Engineer: The target is the ribonuclease VapC from Microbacteriaceae: MSVAAMEDAVLIDAATALYALSPSDPRSASCQAKLLDLASGKSRGYISTEMVQEVVFHRMRRTQNRAQSIEEGRGLIRSFTVLKFDDEVLDTSLNLIEQLPNVRGRDAVHAATALIYGIPKILSPDKDFDQIPGVTRIDPLASQDS

The starting design is a 77-residue minibinder: DELDEDEDELERLFEEALDELQEAIRSGSGGFSEEFMSDFFLPLLEFASALRRGDSEEVRERAERFFRLLREYRRAA

In silico complex, binder last:
């Protein structure tokens, strides 16, 4: 895969998907549009195994519907390319936590996944990703012109 | 079999499905819930992915299911 093709690649965090699944939330429509753009191939959309687990766990607690929450996770897996969690991603996430005192554990795993797989962009409303060297945060709540 | 003609029609169905989902969300129809999003938004993502991959059999199957479920939803609302 060429370097130019990876410049269009985007790793999607769990928060964007959770907002998209909450239609009464005013942030939902913007997150839905961004996810549909990635699924339709305008940019390459990637998700980590941790992202899927995070979405499913949060949905089970919120909806109290285990079967539905599992189907939501499977739908994400079928819609995007899943990137694996392994010991290289883990080691990189620990280095990020050591170097960046405000980075939380799950955010460190998402950032480490992006770094290990060479994904230059993370789609997330969480500004904590702005501190990660080598990754640019795309705000799903911002206008499309930037 | 001329799949190109079917693919153009299925692309139009996808755009129609997107418009109808956005209208249902905007209108705030009664009974609209997070289960509704599982039933319609996630399958629309899968529909978009299938269309991108060019899997015309999967696209056709997902389009049929999507519109059947939406019709049933609107009758119940």
């Amino acid at each position: 895969m060429s370097v130019a093709a990876m410049e269009d690649a985007v790793l999607i965090d769990a928060a964007t998907a959770l907002y998209a699944l909450s239609p009464s939330d005013p942030r939902s429509a913007s997150c839905q549009a961004k996810l549909l753009d990635l699924a339709s191939g305008k940019s390459r959309g990637y998700i980590s195994t941790e992202m899927v687990q995070e979405v499913v766990f949060h949905r089970m607690r919120r909806t109290q519907n285990r079967a539905q929450s599992i189907e939501e996770g499977r739908g994400l897996i079928r819609s995007f390319t899943v990137l694996k969690f392994d010991d290289e991603v883990l080691d990189t996430s620990l280095n990020l936590i050591e170097q960046l005192p405000n980075v939380r554990g799950r955010d460190a795993v998402h950032a480490a996944t992006a770094l290990i797989y060479g994904i230059p962009k993370i789609l997330s409303p969480d500004k904590d990703f702005d501190q990660i060297p080598g990754v640019t945060r795309i705000d799903p709540l911002a206008s499309q012109d930037s | 079999d001329e799949l190109d003609e079917d693919e153009d029609e299925l692309e139009r169905l996808f755009e129609e499905a997107l418009d109808e989902l956005q209208e249902a969300i905007r209108s705030g129809s009664g009974g609209f819930s997070e289960e509704f999003m599982s039933d319609f938004f996630l399958p629309l993502l899968e529909f978009a992915s299938a269309l991108r991959r060019g899997d015309s059999e999967e696209v056709r199957e997902r389009a049929e299911r999507f519109f059947r479920l939406l019709r049933e939803y609107r009758r119940a609302a």

Where do they meet?

Analyst: The binder's second helix lies across a mostly helical site. The target offers a hydrophobic patch including Leu21, Leu35, Leu36, Leu76 and Phe80, bordered by charged residues such as Arg59, Glu72 and Arg78. All structures and binding effects here come from prediction, not from laboratory measurement.

Engineer: What does Leu42Met do in that second helix? The leucine rests against the target's Leu21, Glu72, Gly75 and Leu76.

Analyst: This mutant ranks better and becomes the best design so far. Methionine meets the same residues, so the contacts don't explain the gain, though its flexible hydrophobic chain may fit them more comfortably.

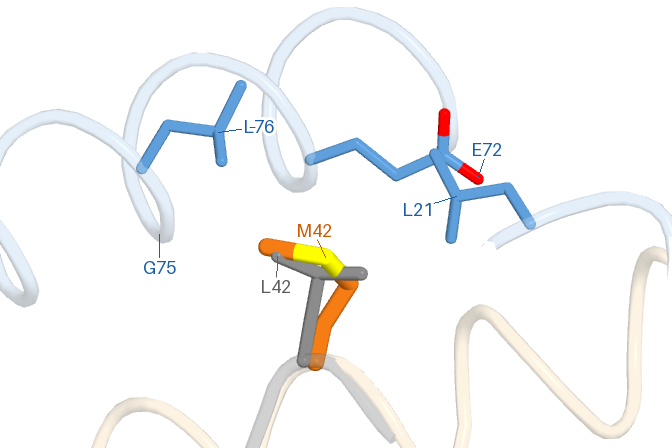
Leu42Met with the target's Leu21, Glu72, Gly75 and Leu76; the old side chain is gray, the new one orange and target residues blue. Only one of the repeated predictions is pictured each time, with dashes for its possible hydrogen bonds; the discussion ignores those that don't recur across predictions.

Engineer: What about Ile25Tyr with Glu34Lys? Ile25, in the first helix, grazes the target's Gln32, while Glu34, in the second, forms salt bridges with its Arg59 and Arg62.

Analyst: The pair ranks worse and is dropped. Tyr25 makes no lasting contact, and Lys34 lies by the target's Pro23 and Ser24 instead. A positive charge probably suits the arginines poorly, but either replacement could be responsible.

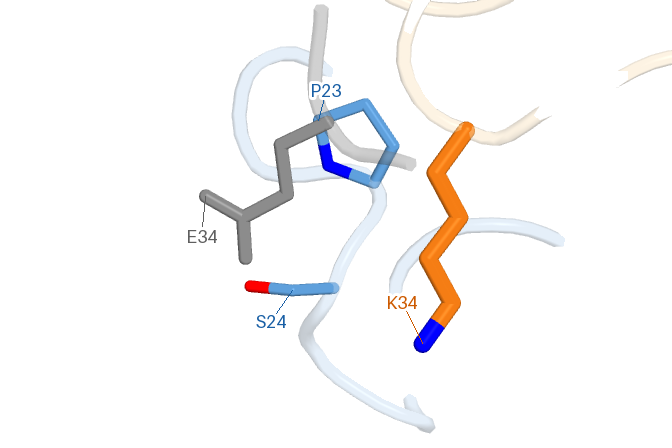
Glu34Lys with the target's Pro23 and Ser24, the old binder overlaid on the new pose.

Engineer: And Gly30Ile, at a loop position with no regular target contact?

Analyst: The ranking is about the same, so glycine stays. Isoleucine doesn't engage the target either, and the contact shifts elsewhere appear to matter little.

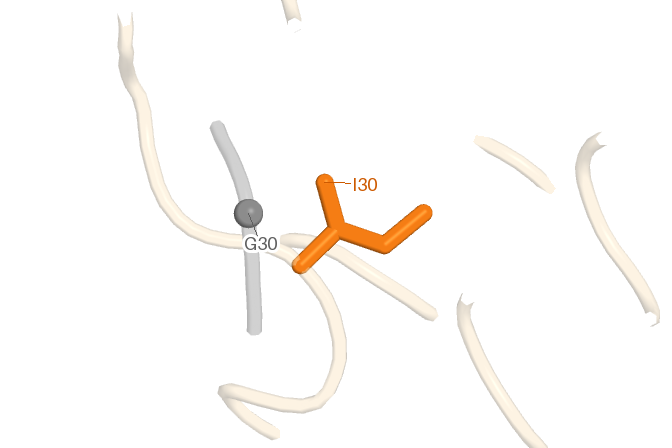
Gly30Ile, with no target residue near enough to draw.

Engineer: Take Glu46Phe in the second helix. The glutamate touches the target's Gly75, sits near Glu71, forms a salt bridge with Arg78 and has a backbone hydrogen bond with Ser79.

Analyst: That mutant is expected to be a much weaker binder and is discarded. Phenylalanine retains only the Gly75 contact. A bulky nonpolar ring likely fits badly along this charged border.

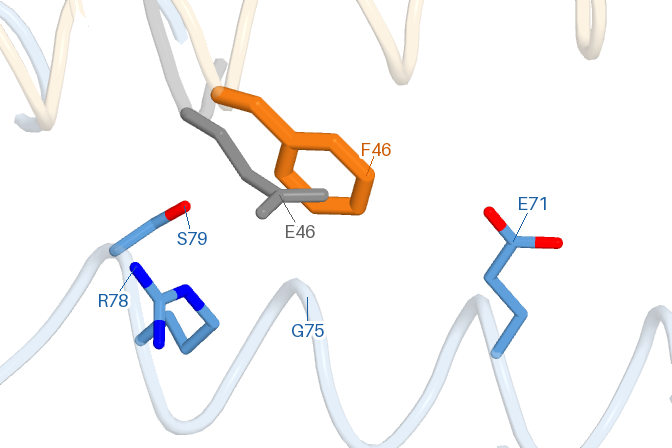
Glu46Phe with the target's Glu71, Gly75, Arg78 and Ser79.

Engineer: How do Glu34Asp, Phe40Ile and Ser49Ala fare together? Glu34 pairs with the target's Arg59 and Arg62, Phe40 has no consistent contact, and Ser49 hydrogen-bonds to the backbone of the target's Ser79.

Analyst: They rank better, and all three carry forward. Asp34 keeps the salt bridges and adds the target's Thr63, Ile40 stays clear, and Ala49 touches Ser79 without the hydrogen bond. The binder's Leu45 now reaches Ala39 and Ser79, and its Arg53 bonds to the backbone of Arg78. The helix may sit more snugly, but no single replacement can take the credit.

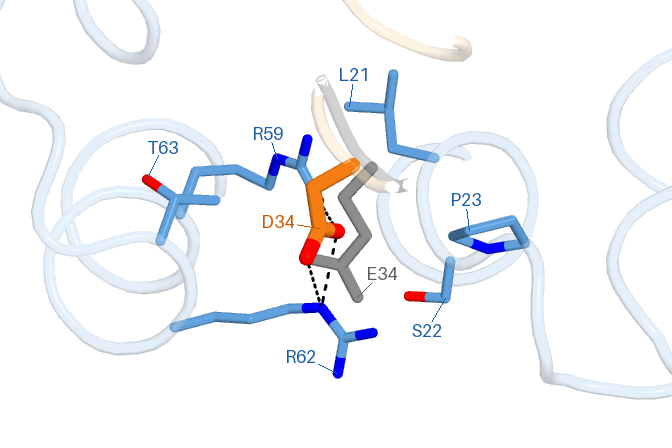
Glu34Asp with the target's Leu21, Ser22, Pro23, Arg59, Arg62 and Thr63.

Engineer: What about Leu3Glu with Glu46Gln? Leu3 is in a loop off the interface. Glu46 still touches the target's Gly75 and pairs with Arg78, close to Glu71.

Analyst: The mutant is level with the best design so far, and neither replacement is kept. Glu3 makes no contact, while Gln46 lies against Gly75 and Arg78. The salt bridge thus seems dispensable with a similarly sized polar residue, perhaps because repulsion from Glu71 disappears too.

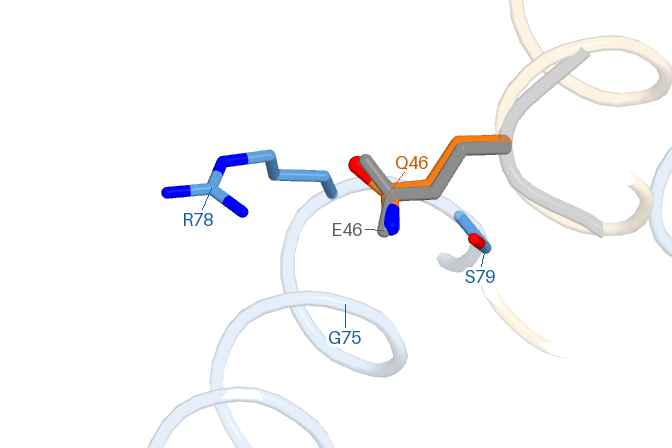
Glu46Gln with the target's Gly75, Arg78 and Ser79.

Engineer: And Glu35Leu with Met42Glu? Glu35 brushes the target's Gln68, and Met42 sits among its Leu21, Glu72, Gly75 and Leu76.

Analyst: This ranks far worse, so both are dropped. Leu35 meets the target's Asn65 and Gln68, but Glu42 only skims methionine's partners. A negative charge between leucines and beside Glu72 is the likelier cause, although it isn't isolated.

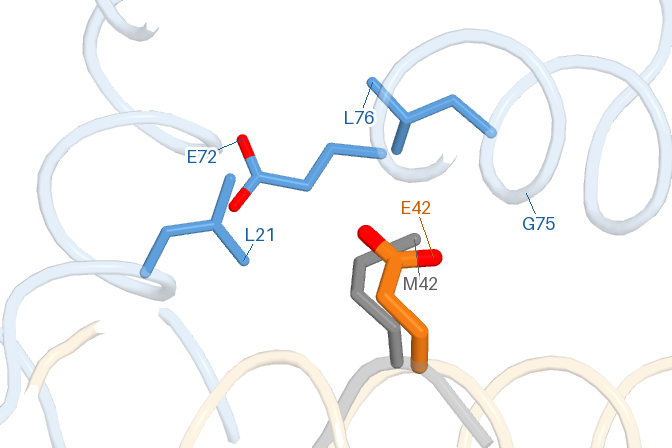
Met42Glu with the target's Leu21, Glu72, Gly75 and Leu76.

Engineer: What happens with Leu44Glu, where the second helix leans on the target's Leu36?

Analyst: A weaker binder is predicted, and leucine stays. Glutamate still reaches Leu36 but is presumably a poor partner for a hydrophobic side chain. Farther off, the binder's Asp34 loses its salt bridge with Arg59.

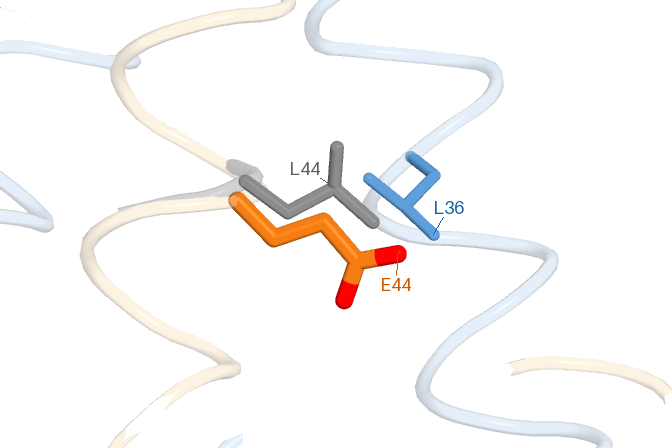
Leu44Glu with the target's Leu36.

Engineer: Does Asp1Ser matter? The binder's first residue has no stable contact with the target.

Analyst: The ranking is essentially unchanged, and it isn't adopted. Serine also stays off the target, which probably explains the indifference.

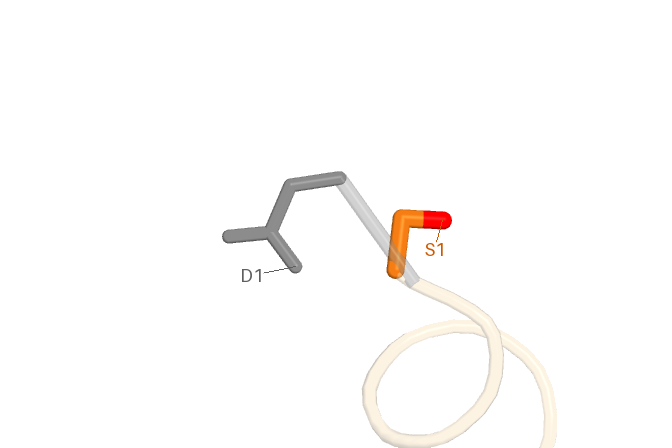
Asp1Ser, with no target residue close enough to show.

Engineer: Consider Arg52Leu, late in the second helix. The arginine hydrogen-bonds to the backbone of the target's Ala39 and Ser79, and touches Ala39, Ser40 and Gly41.

Analyst: It ranks worse, so arginine remains. Leucine contacts only Ser40. Its side chain is shorter and cannot donate hydrogen bonds, which likely costs the binder an anchor on the target's backbone.

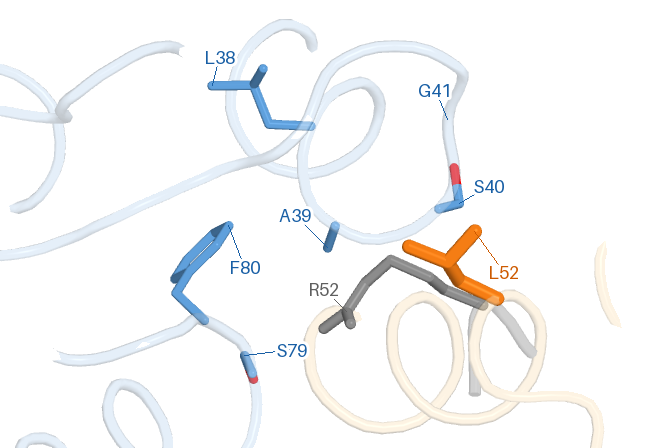
Arg52Leu with the target's Leu38, Ala39, Ser40, Gly41, Ser79 and Phe80.

Engineer: What about Phe41Leu? That ring, midway along the second helix, nestles against the target's Ala20, Gln32, Leu35 and Leu36.

Analyst: The mutant is expected to be a weaker binder and is set aside. Leucine holds Ala20 and Gln32 but loses Leu35 and Leu36. Being hydrophobic seems insufficient here without the ring's size.

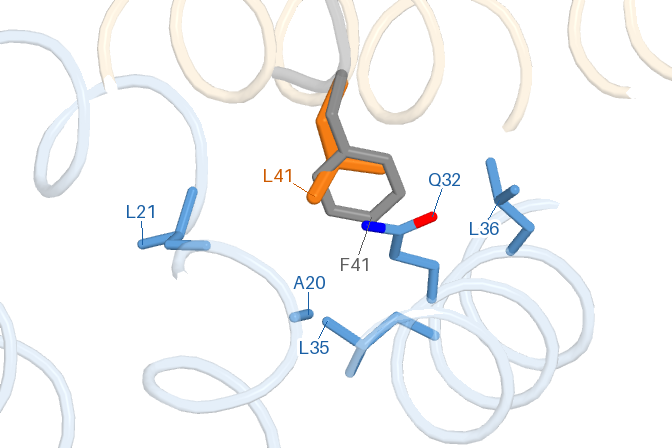
Phe41Leu with the target's Ala20, Leu21, Gln32, Leu35 and Leu36.

Engineer: And Ala48Leu with Arg53Gln? Ala48 sits against the target's Ala39 and Ser40, and Arg53 bonds to the backbone of its Arg78.

Analyst: Together they rank worse, and neither is kept. Gln53 preserves the hydrogen bond, whereas Leu48 trades alanine's partners for Leu36. The binder's Asp34 also loses Arg59. Extra bulk at 48 may displace the helix, though the two effects can't be separated.

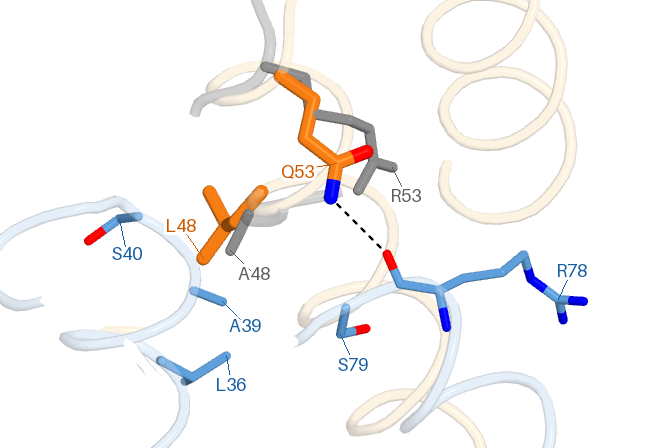
Ala48Leu and Arg53Gln with the target's Leu36, Ala39, Ser40, Arg78 and Ser79.

Engineer: How does Ser38Asp do? This second-helix serine touches the target's Gln68 and hydrogen-bonds to its Glu72.

Analyst: It ranks far worse and is discarded. Aspartate has only glancing contact with the target's Leu21, Pro23, Arg59 and Gln68, and the binder's Asp34 loses contacts too. Repulsion from Glu72 plausibly unsettles this end of the helix.

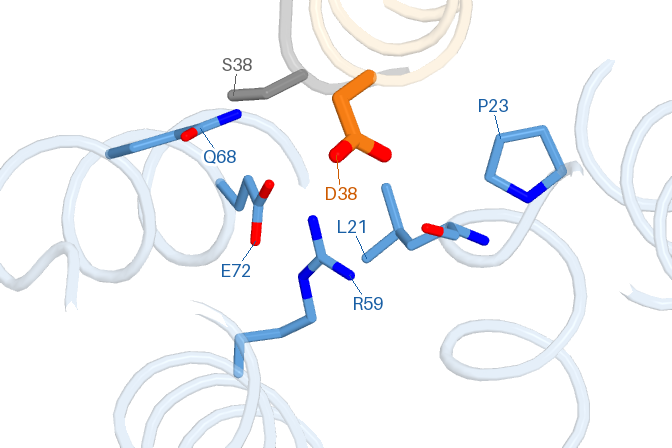
Ser38Asp with the target's Leu21, Pro23, Arg59, Gln68 and Glu72.

Engineer: What about Phe41Ser, again replacing the ring that meets the target's Ala20, Gln32, Leu35 and Leu36?

Analyst: The prediction is a weaker binder, so phenylalanine stays. Serine forms a hydrogen bond with Gln32 but gives up the hydrophobic contacts. As with leucine, the smaller side chain probably leaves the space underfilled.

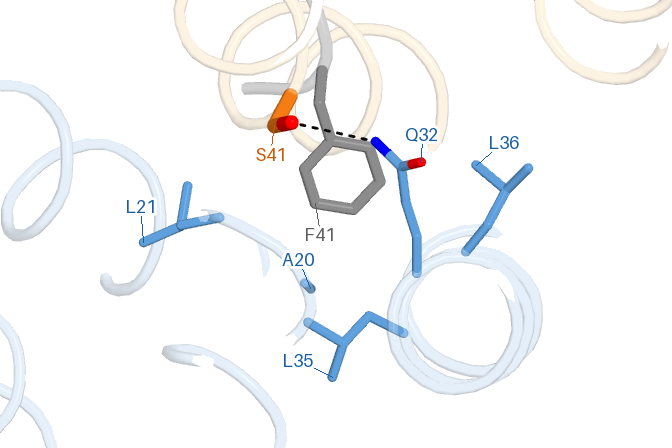
Phe41Ser with the target's Ala20, Leu21, Gln32, Leu35 and Leu36.

Engineer: In the first helix, what do Phe14Tyr and Ile25Met do? Phe14 rests on the target's Ser40, and Ile25 just reaches its Gln32.

Analyst: The mutant ranks better and is now the best design so far. Tyr14 lightly brushes Leu36 and Ser40, while Met25 settles against Gln32. Methionine's longer reach may help, but the gain belongs to the pair.

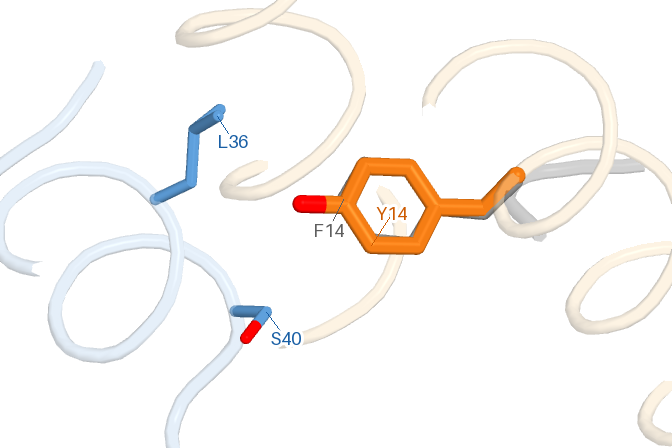
Phe14Tyr with the target's Leu36 and Ser40.

Engineer: And Met37Val with Ser38Thr? Met37 lies on the target's Leu21 and Pro23, while Ser38 touches Gln68 and bonds to Glu72.

Analyst: This is expected to be a stronger binder, and both replacements are kept. Val37 meets Leu21 and Glu72, and Thr38 retains Gln68 without the hydrogen bond. The binder's Met25 gains the target's Pro23 and Ala29, and its Phe32 gains Ser24, while Asp34 loses its Arg59 salt bridge. New packing may outweigh the lost polar contacts, though neither replacement is isolated.

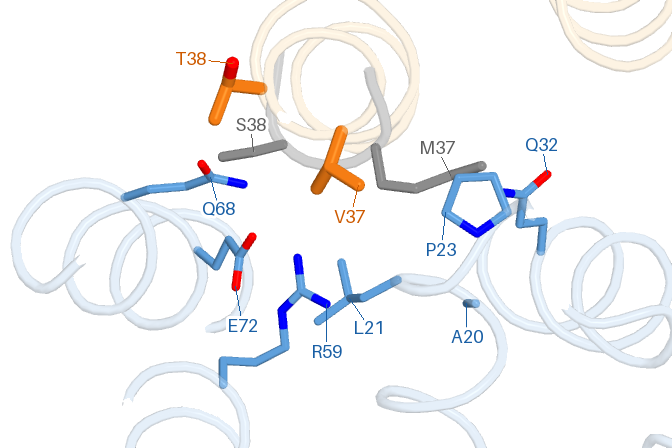
Met37Val and Ser38Thr with the target's Ala20, Leu21, Pro23, Gln32, Arg59, Gln68 and Glu72.

Engineer: Which design is best overall?

Analyst: That last mutant, which ranks far better than the start and has a confidently predicted interface. It carries Phe14Tyr, Ile25Met, Glu34Asp, Met37Val, Ser38Thr, Phe40Ile, Leu42Met and Ser49Ala.

Its sequence is: DELDEDEDELERLYEEALDELQEAMRSGSGGFSDEFVTDIFMPLLEFAAALRRGDSEEVRERAERFFRLLREYRRAA

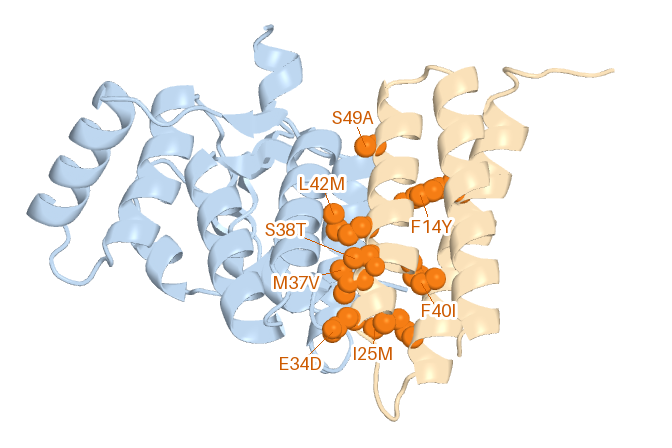
The final complex, with the target pale blue, the binder pale orange and side chains that differ from the start as orange spheres.

Engineer: So what does this target want from a binder?

Analyst: The predictions favor a helix with a hydrophobic face: a large ring at 41 against the target's Leu35 and Leu36, methionine at 42 by Glu72 and Gly75, and leucine at 44 on Leu36. Leu45 covers the same patch throughout, though it is never varied. Arg52 appears to anchor the helix to the target's backbone, and 46 accepts glutamate or glutamine beside Arg78.

With less certainty, because these replacements come in groups, they favor alanine at 48 and 49, valine at 37, threonine at 38, and tyrosine at 14 with methionine at 25. Position 34 fares better acidic than basic, yet the final design does without its salt bridges.

They disfavor negative charge at 38, 44 and probably 42, a smaller side chain at 41, a nonpolar ring at 46, and leucine in place of Arg52.